A nanobody against an oyster gamma-glutamylaminecyclotransferase-like protein

The surface covered by the starting nanobody ran from a loop near the target's N-terminus, across a short helix and the loop after it, and onto neighboring strands. It offered exposed aromatic and aliphatic side chains, along with backbone groups available for hydrogen bonding. The target was a gamma-glutamylaminecyclotransferase-like protein from the oyster family, Ostreidae, and the sequence used may be just one domain of it. Every structure and binding outcome described here is a prediction from modeled complexes, not a measurement.

Target: MNRIFVYGTLKNSQPNHFRLMDPGTGTTLFVGVGQTVEKYPLVIERSWNMPCLLHVPGTGWLEKGEIYDVDDEKMKFLDYFEDHPEMYTRTLISAEHSKDTRCSNPDSQSSAPKSKETQSNSRSDCWCYFYNDRDSVRDLPHIDVYDSKGEHGLEYDASIDAEFDENKKS

Starting nanobody (VHH): QVQLQESGGGLVQPGGSLRLSCAASGSTVEDNRLGWYRQAPGKQREPVAISLTPDMIDYAEPVKGRFTISRDNAQNKVYLQMNSLKPEDTAVYYCWLQDVSTGALSWGQGTQVTVSS

Predicted starting complex, target first:
């Protein structure tokens, strides 16, 4: 299994989530919600309103996202879907699991022992897809969390995926 | 061994409603990932709904606002409430469970939904 961090359209309730979870392209396990340990610029590019994370550590925000474990088959699919390495390059990053998802009701009476120390914010190394063409998006605003239907008004244009879908059905 | 059994399909007129049920045995719905897929004649199986947790749910675009996935932990069942049904919803519907400890996927045998006047 390969651990990945997703920040964009592959997240739960975002336009491409079902591609990530499709059992026909490999196995995917949801691990949890988290954020990057380092800051990165996340922008929405203007041709398709596509979220683009830039490998410029120390600039932008700690990016909120989701952590999954995927098998080698799913990783090959994701490389193909992200046009790796031409459009996106996957790079190892450190991500921190958010314990704040526990702020929903944690008073369930579990005396089950924690597997050792309950690390409320554990860290793991994750593969993450970074957009290669930084110059094309350099002047766009940085965001700390992506939502296709967010207040920015730049809803993802899924027509970019139509050609990919036609080729897959061939 | 995890087994899933769908029920509640049938023939319904456009604009009608159906509630699909999926009974699980050999694993629990409370702790696991759940979903519904469908397959129309001559088409590939496509997602309808997925529930990563009770609070992290996604729906395929054609069914948003019309379909609702839910869990009954006491009866160990998954439901799909389907409202405002359209002829395009005609398909075999499959429930799906992923065991979080093993990653193993289990599928039901499917239930037919037909929306026709």

Residues are numbered sequentially along each chain, not by an antibody numbering scheme.

In the starting model, the binder's CDR2 made much of the contact. Its I50, L52, M56 and D58 lay across the target's F18, M21, F30 and their neighbors. From CDR1, R33 hydrogen-bonded to the backbone of target F30, and from CDR3, Q98 bonded to the backbone of target T28 and rested on L29. The binder's P47 touched target F18, its Y37 and L105 met target P23, and its E61 formed a salt bridge with target K149, close to the like-charged binder K64. Each change below was made to the best design so far and compared with it.

1. M56I, in CDR2, was predicted to be strongly deleterious. The methionine had lain against the target's N12, F30 and V33, bridging a loop and a strand. With isoleucine, the nanobody could not be placed on the target with confidence. Both residues are hydrophobic, but isoleucine is shorter and branches next to the backbone, so it probably could not follow the path of the slender, flexible methionine. The starting design was kept.

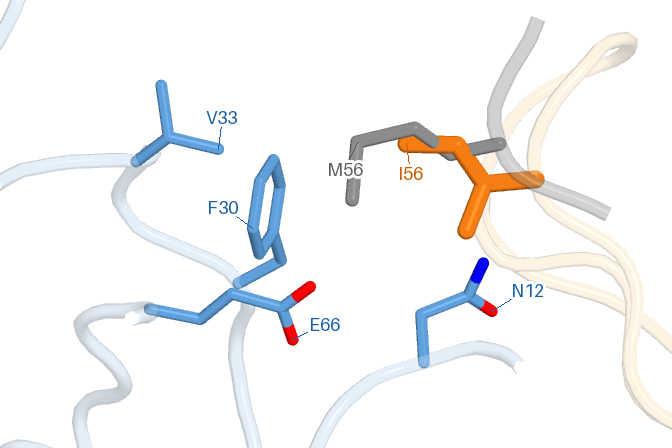
M56I beside target N12, F30, V33 and E66, with the old side chain in gray, the new one in orange and the target's residues in blue. These views use one predicted model apiece and draw its polar contacts as dashes; a bond that most other predictions lack is treated as absent in the text.

2. The change I50L, also in CDR2, was predicted to be highly deleterious. I50 had rested on F18 and M21 of the target's helix, and the leucine variant yielded no reliable binding arrangement. Leucine has the same atoms with the branch moved one carbon outward. That suggests the position depended on shape as well as hydrophobicity, perhaps also on isoleucine's preference for an extended backbone. I50 stayed.

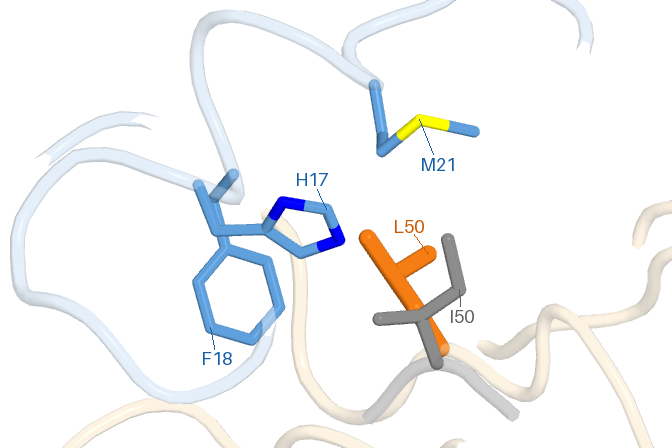
I50L with target H17, F18 and M21.

3. Placing tyrosine at CDR2 position 52, L52Y, was predicted to be severely deleterious. The leucine had sat among the target's N12, M21, F30 and Y68, where loop, helix and strands come together. The variant's placement was too uncertain to assign new contacts. A large, rigid ring plausibly did not fit a space that suited a compact aliphatic side chain, and the change was dropped.

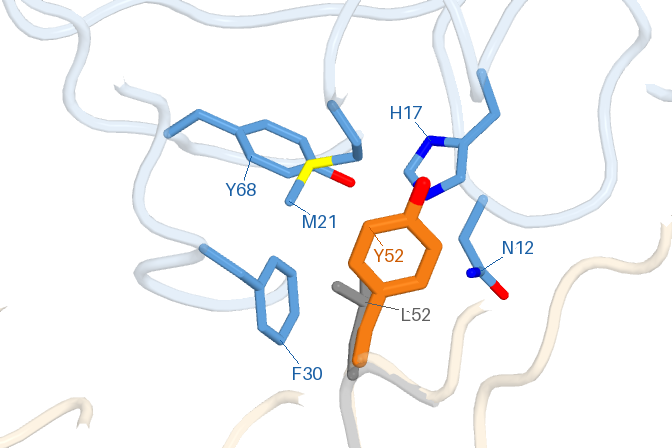
L52Y, with the variant laid onto the earlier design's pose, near target N12, H17, M21, F30 and Y68.

4. L52K was predicted to have a strongly deleterious effect. The nanobody adopted a different pose, in which the lysine formed a salt bridge with target D71 in place of leucine's packing against N12, M21, F30 and Y68. Burying a charge in that largely nonpolar site would be costly, which may explain the move. The new salt bridge evidently did not make up for what was lost, and the starting design remained the best design so far.

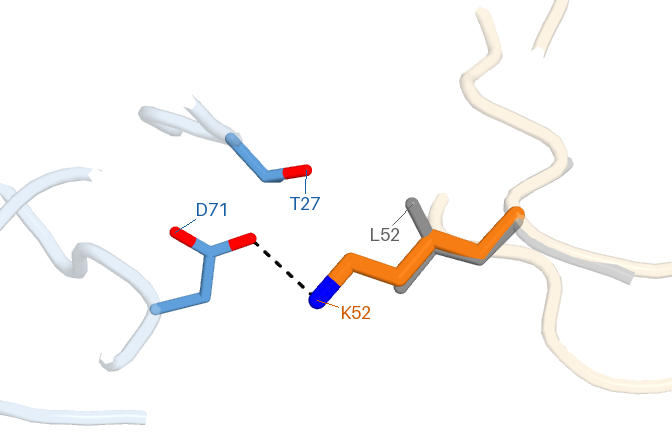
L52K, with the old binder laid onto the new pose, near target T27 and D71.

5. For I50H, the prediction was again strongly deleterious. Isoleucine's contacts with target F18 and M21 gave way to a complex with no dependable geometry. Histidine can stack on aromatic rings, but it is flat and polar, with nitrogens that need hydrogen-bond partners. Taken with the leucine result, this pointed to a preference for isoleucine's particular branched shape against the helix, so that residue was retained.

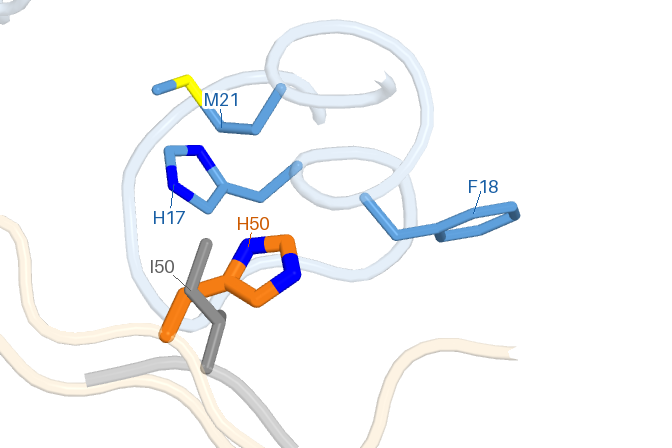
I50H alongside target H17, F18 and M21.

6. Substituting asparagine in CDR2, M56N, was predicted to be very deleterious. Where methionine had covered target N12, F30 and V33, the variant gave no trustworthy pose to examine. A short, polar amide would be a poor cover for phenylalanine and valine. Since the nonpolar isoleucine had also fared badly, the common problem was probably the loss of methionine's length and flexibility. The change was not carried forward.

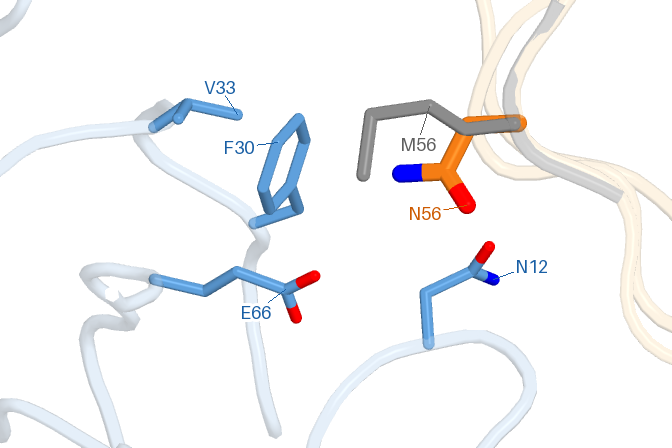
M56N, with the variant laid onto the earlier design's pose, beside target N12, F30, V33 and E66.

7. S101D, in CDR3, was predicted to be beneficial. The serine had made no consistent contact with the target, and the aspartate only grazed target L29. So marginal a contact does not explain the gain. An effect on the shape of CDR3 or on the binder's overall charge is possible, but neither was demonstrated. The S101D variant became the best design so far.

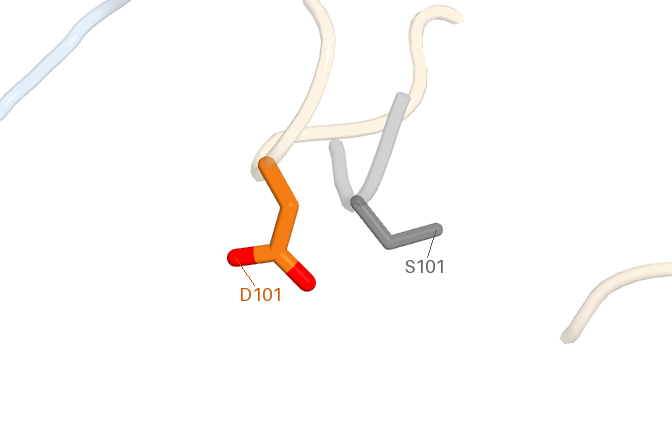
S101D, with no target residue close enough to be drawn.

8. M56L, made with D101 in place, was predicted to be strongly deleterious. In the best design so far, the methionine reached target E66 as well as N12, F30 and V33. Leucine held on to F30 alone. Although it is often considered the safest replacement for methionine, its forked end does not extend as far. The shrunken contact supported the idea that this position needed a long, unbranched side chain, and M56 was kept.

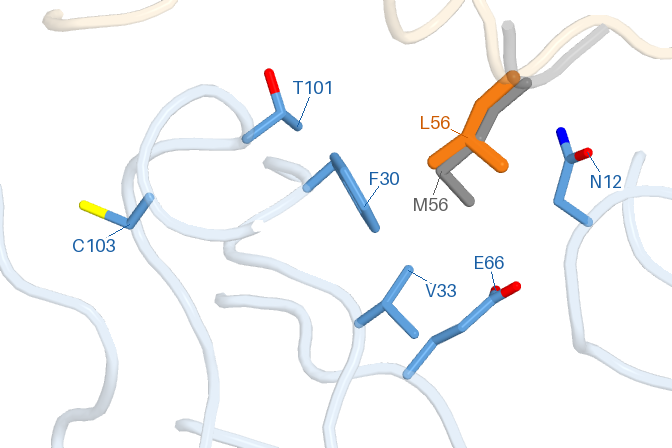
M56L with target N12, F30, V33, E66, T101 and C103.

9. The CDR2 change D55A was predicted to be deleterious. Neither the aspartate nor the alanine maintained contact with the target, so direct interactions do not account for the loss. Removing the carboxylate may have altered the loop next to the binder's M56, or weakened a longer-range electrostatic attraction. The aspartate was retained.

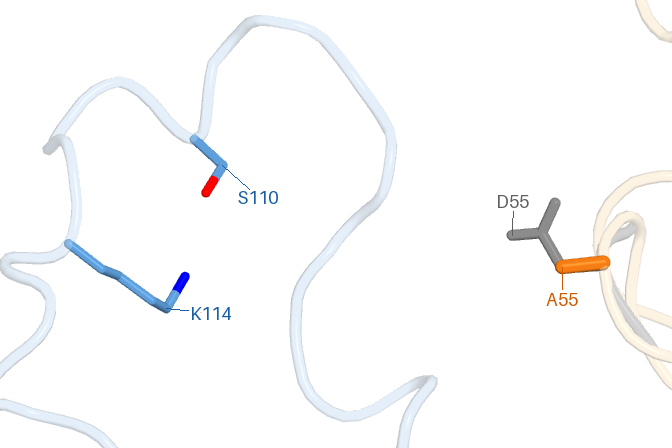
D55A with target S110 and K114.

10. In CDR1, R33Q was predicted to be beneficial. The arginine, which had bonded to the backbone of target F30 in the starting model, only brushed that residue in the best design so far. Glutamine hydrogen-bonded to the backbone of both T28 and F30 and lay against L29 between them. Its amide can donate and accept hydrogen bonds, whereas arginine's side chain only donates, and this probably suited the exposed edge of the target's strand. Elsewhere, the binder's T53 came to rest on target F30, while its Q98 gave up the bond to the T28 backbone. The design carrying Q33 and D101 became the best design so far.

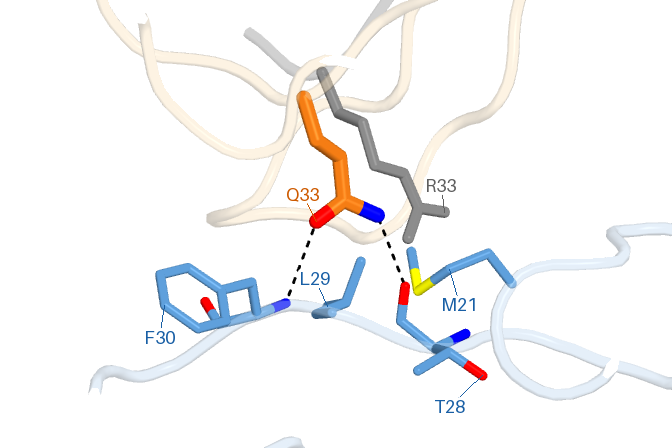
R33Q beside target M21, T28, L29 and F30.

11. T53I, in CDR2, was predicted to be neutral. Threonine and isoleucine both leaned on target F30. The two share a branch at the beta carbon, and exchanging the hydroxyl for more hydrocarbon brought no new partner. The contact apparently needed neither the hydroxyl nor extra hydrophobic bulk. With nothing gained, T53 stayed.

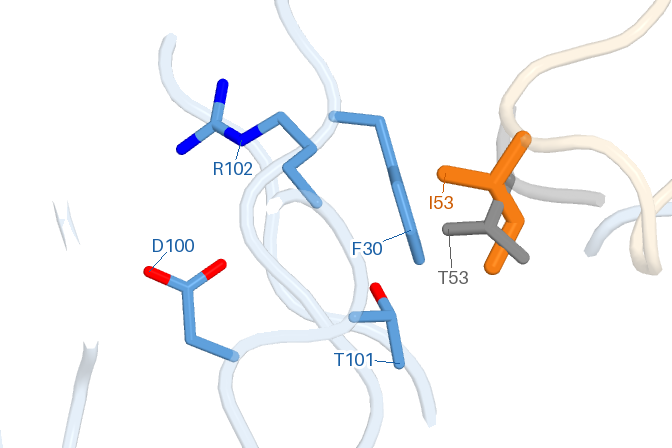
T53I with target F30, D100, T101 and R102.

12. Introducing proline with L52P was predicted to be deleterious. Of leucine's partners on the target, N12, M21, F30 and Y68, proline kept only M21. The binder's M56 also lost touch with target V33 and E66, and the backbone of its I57 lost a hydrogen bond to target N12. Proline is shorter than leucine and restricts the backbone, so it probably both underfilled the site and shifted the rest of CDR2. The change was set aside.

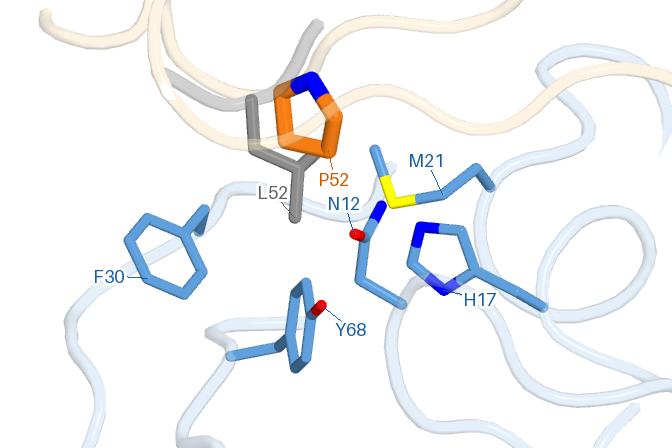
L52P among target N12, H17, M21, F30 and Y68.

13. A neutral outcome was predicted for Y59K, at the far end of CDR2. The tyrosine had made only glancing contact with target F18, and the lysine did the same. Trading an aromatic ring for a flexible, charged chain made little difference, as expected for a residue on the rim of the interface. The best design so far kept its tyrosine.

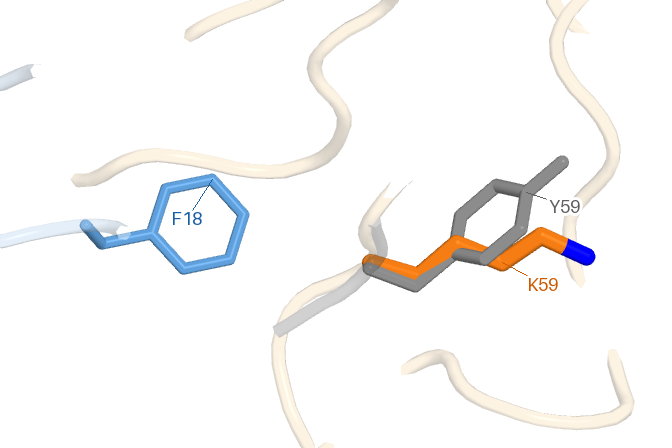
Y59K near target F18.

14. Y59W was likewise predicted to be neutral. Despite its larger ring system, tryptophan skimmed target F18 just as tyrosine had. Being near an aromatic target residue did not ensure useful stacking, and this side chain was probably not oriented to provide it. The change was not adopted.

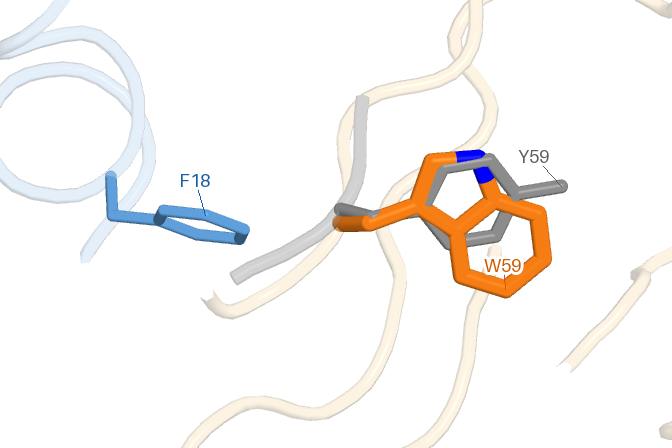
Y59W near target F18.

15. The change L52F was predicted to be strongly deleterious. Phenylalanine kept leucine's contacts with target M21, F30 and Y68, but touched H17 instead of N12. Around it, the binder's I50 came off target F18, M56 came off target E66, and the I57 backbone lost its hydrogen bond to target S13. The ring seems to have been accommodated at the expense of its neighbors. With larger, charged and shorter residues all faring worse here, leucine's size and nonpolar shape looked the closest match, and it was kept.

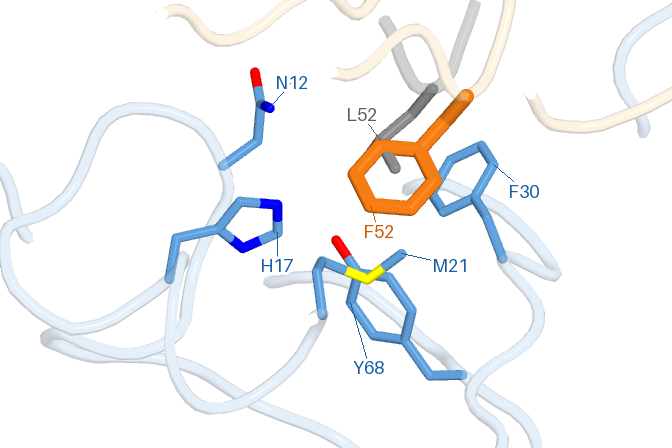
L52F among target N12, H17, M21, F30 and Y68.

16. D55E was predicted to be neutral. Like aspartate, glutamate had no lasting contact with the target. Lengthening the side chain was tolerated where alanine had not been, which suggests that the negative charge or polarity mattered more than its exact placement. The contacts themselves revealed no mechanism, and D55 remained.

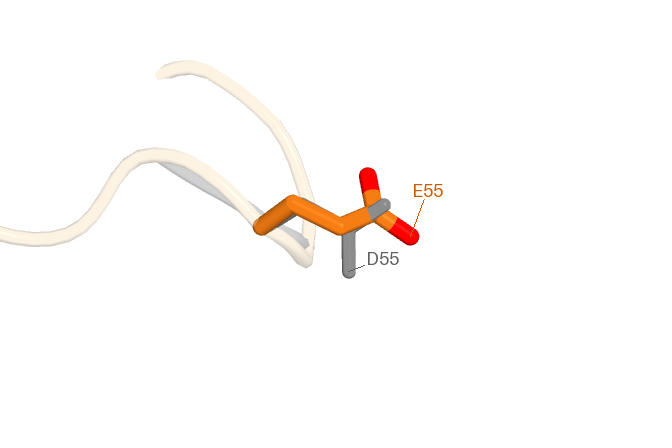
D55E, with no target residue near enough to be drawn.

17. In CDR1, the predicted effect of D31N was neutral. Neither residue engaged the target consistently. Replacing the carboxylate with an amide of similar size removed a charge at no evident cost, so any benefit from an acidic residue at position 55 did not seem to extend to this site. The best design so far was unchanged.

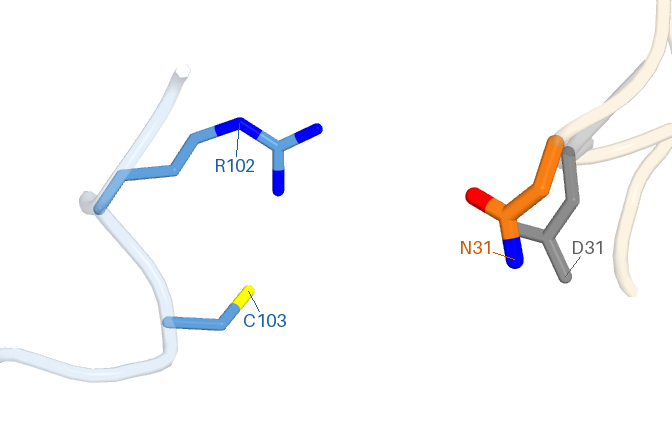
D31N with target R102 and C103.

The best design overall was the one from design 10, carrying S101D and R33Q. It was predicted to be a large improvement on the starting nanobody, and its interface was modeled with confidence.

Final nanobody: QVQLQESGGGLVQPGGSLRLSCAASGSTVEDNQLGWYRQAPGKQREPVAISLTPDMIDYAEPVKGRFTISRDNAQNKVYLQMNSLKPEDTAVYYCWLQDVDTGALSWGQGTQVTVSS

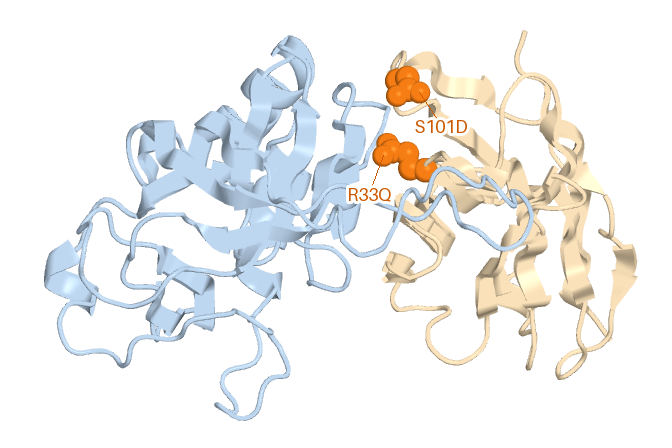
The whole final complex, with the target in pale blue, the binder in pale orange and the side chains that differ from the start as orange spheres.

For this target, the predictions favored a closely fitted, nonpolar CDR2 core: beta-branched I50 against target F18 and M21, compact L52 among target N12, M21, F30 and Y68, and long, flexible M56 across target N12, F30, V33 and E66. They also favored a neutral amide, the binder's Q33, paired with the target backbone at T28 and F30. In the final model, the binder's I57 backbone bonded to target N12 and S13, and its D58 bonded to the S13 backbone while resting on H17 and F18. The binder's P47 met target F18, Q98 met L29, and Y37, L105 and W107 surrounded P23, although these supporting residues were never varied.

Away from the core, the predictions preferred aspartate to serine at binder position 101 and an acidic residue to alanine at 55, for reasons the contacts left open. Binder positions 31, 53 and 59 tolerated the changes tried without gaining from them. What the predictions argued against was disturbing the core: aromatic rings, a positive charge or proline at 52, shorter or branched side chains at 56, and histidine or even the closely related leucine at 50.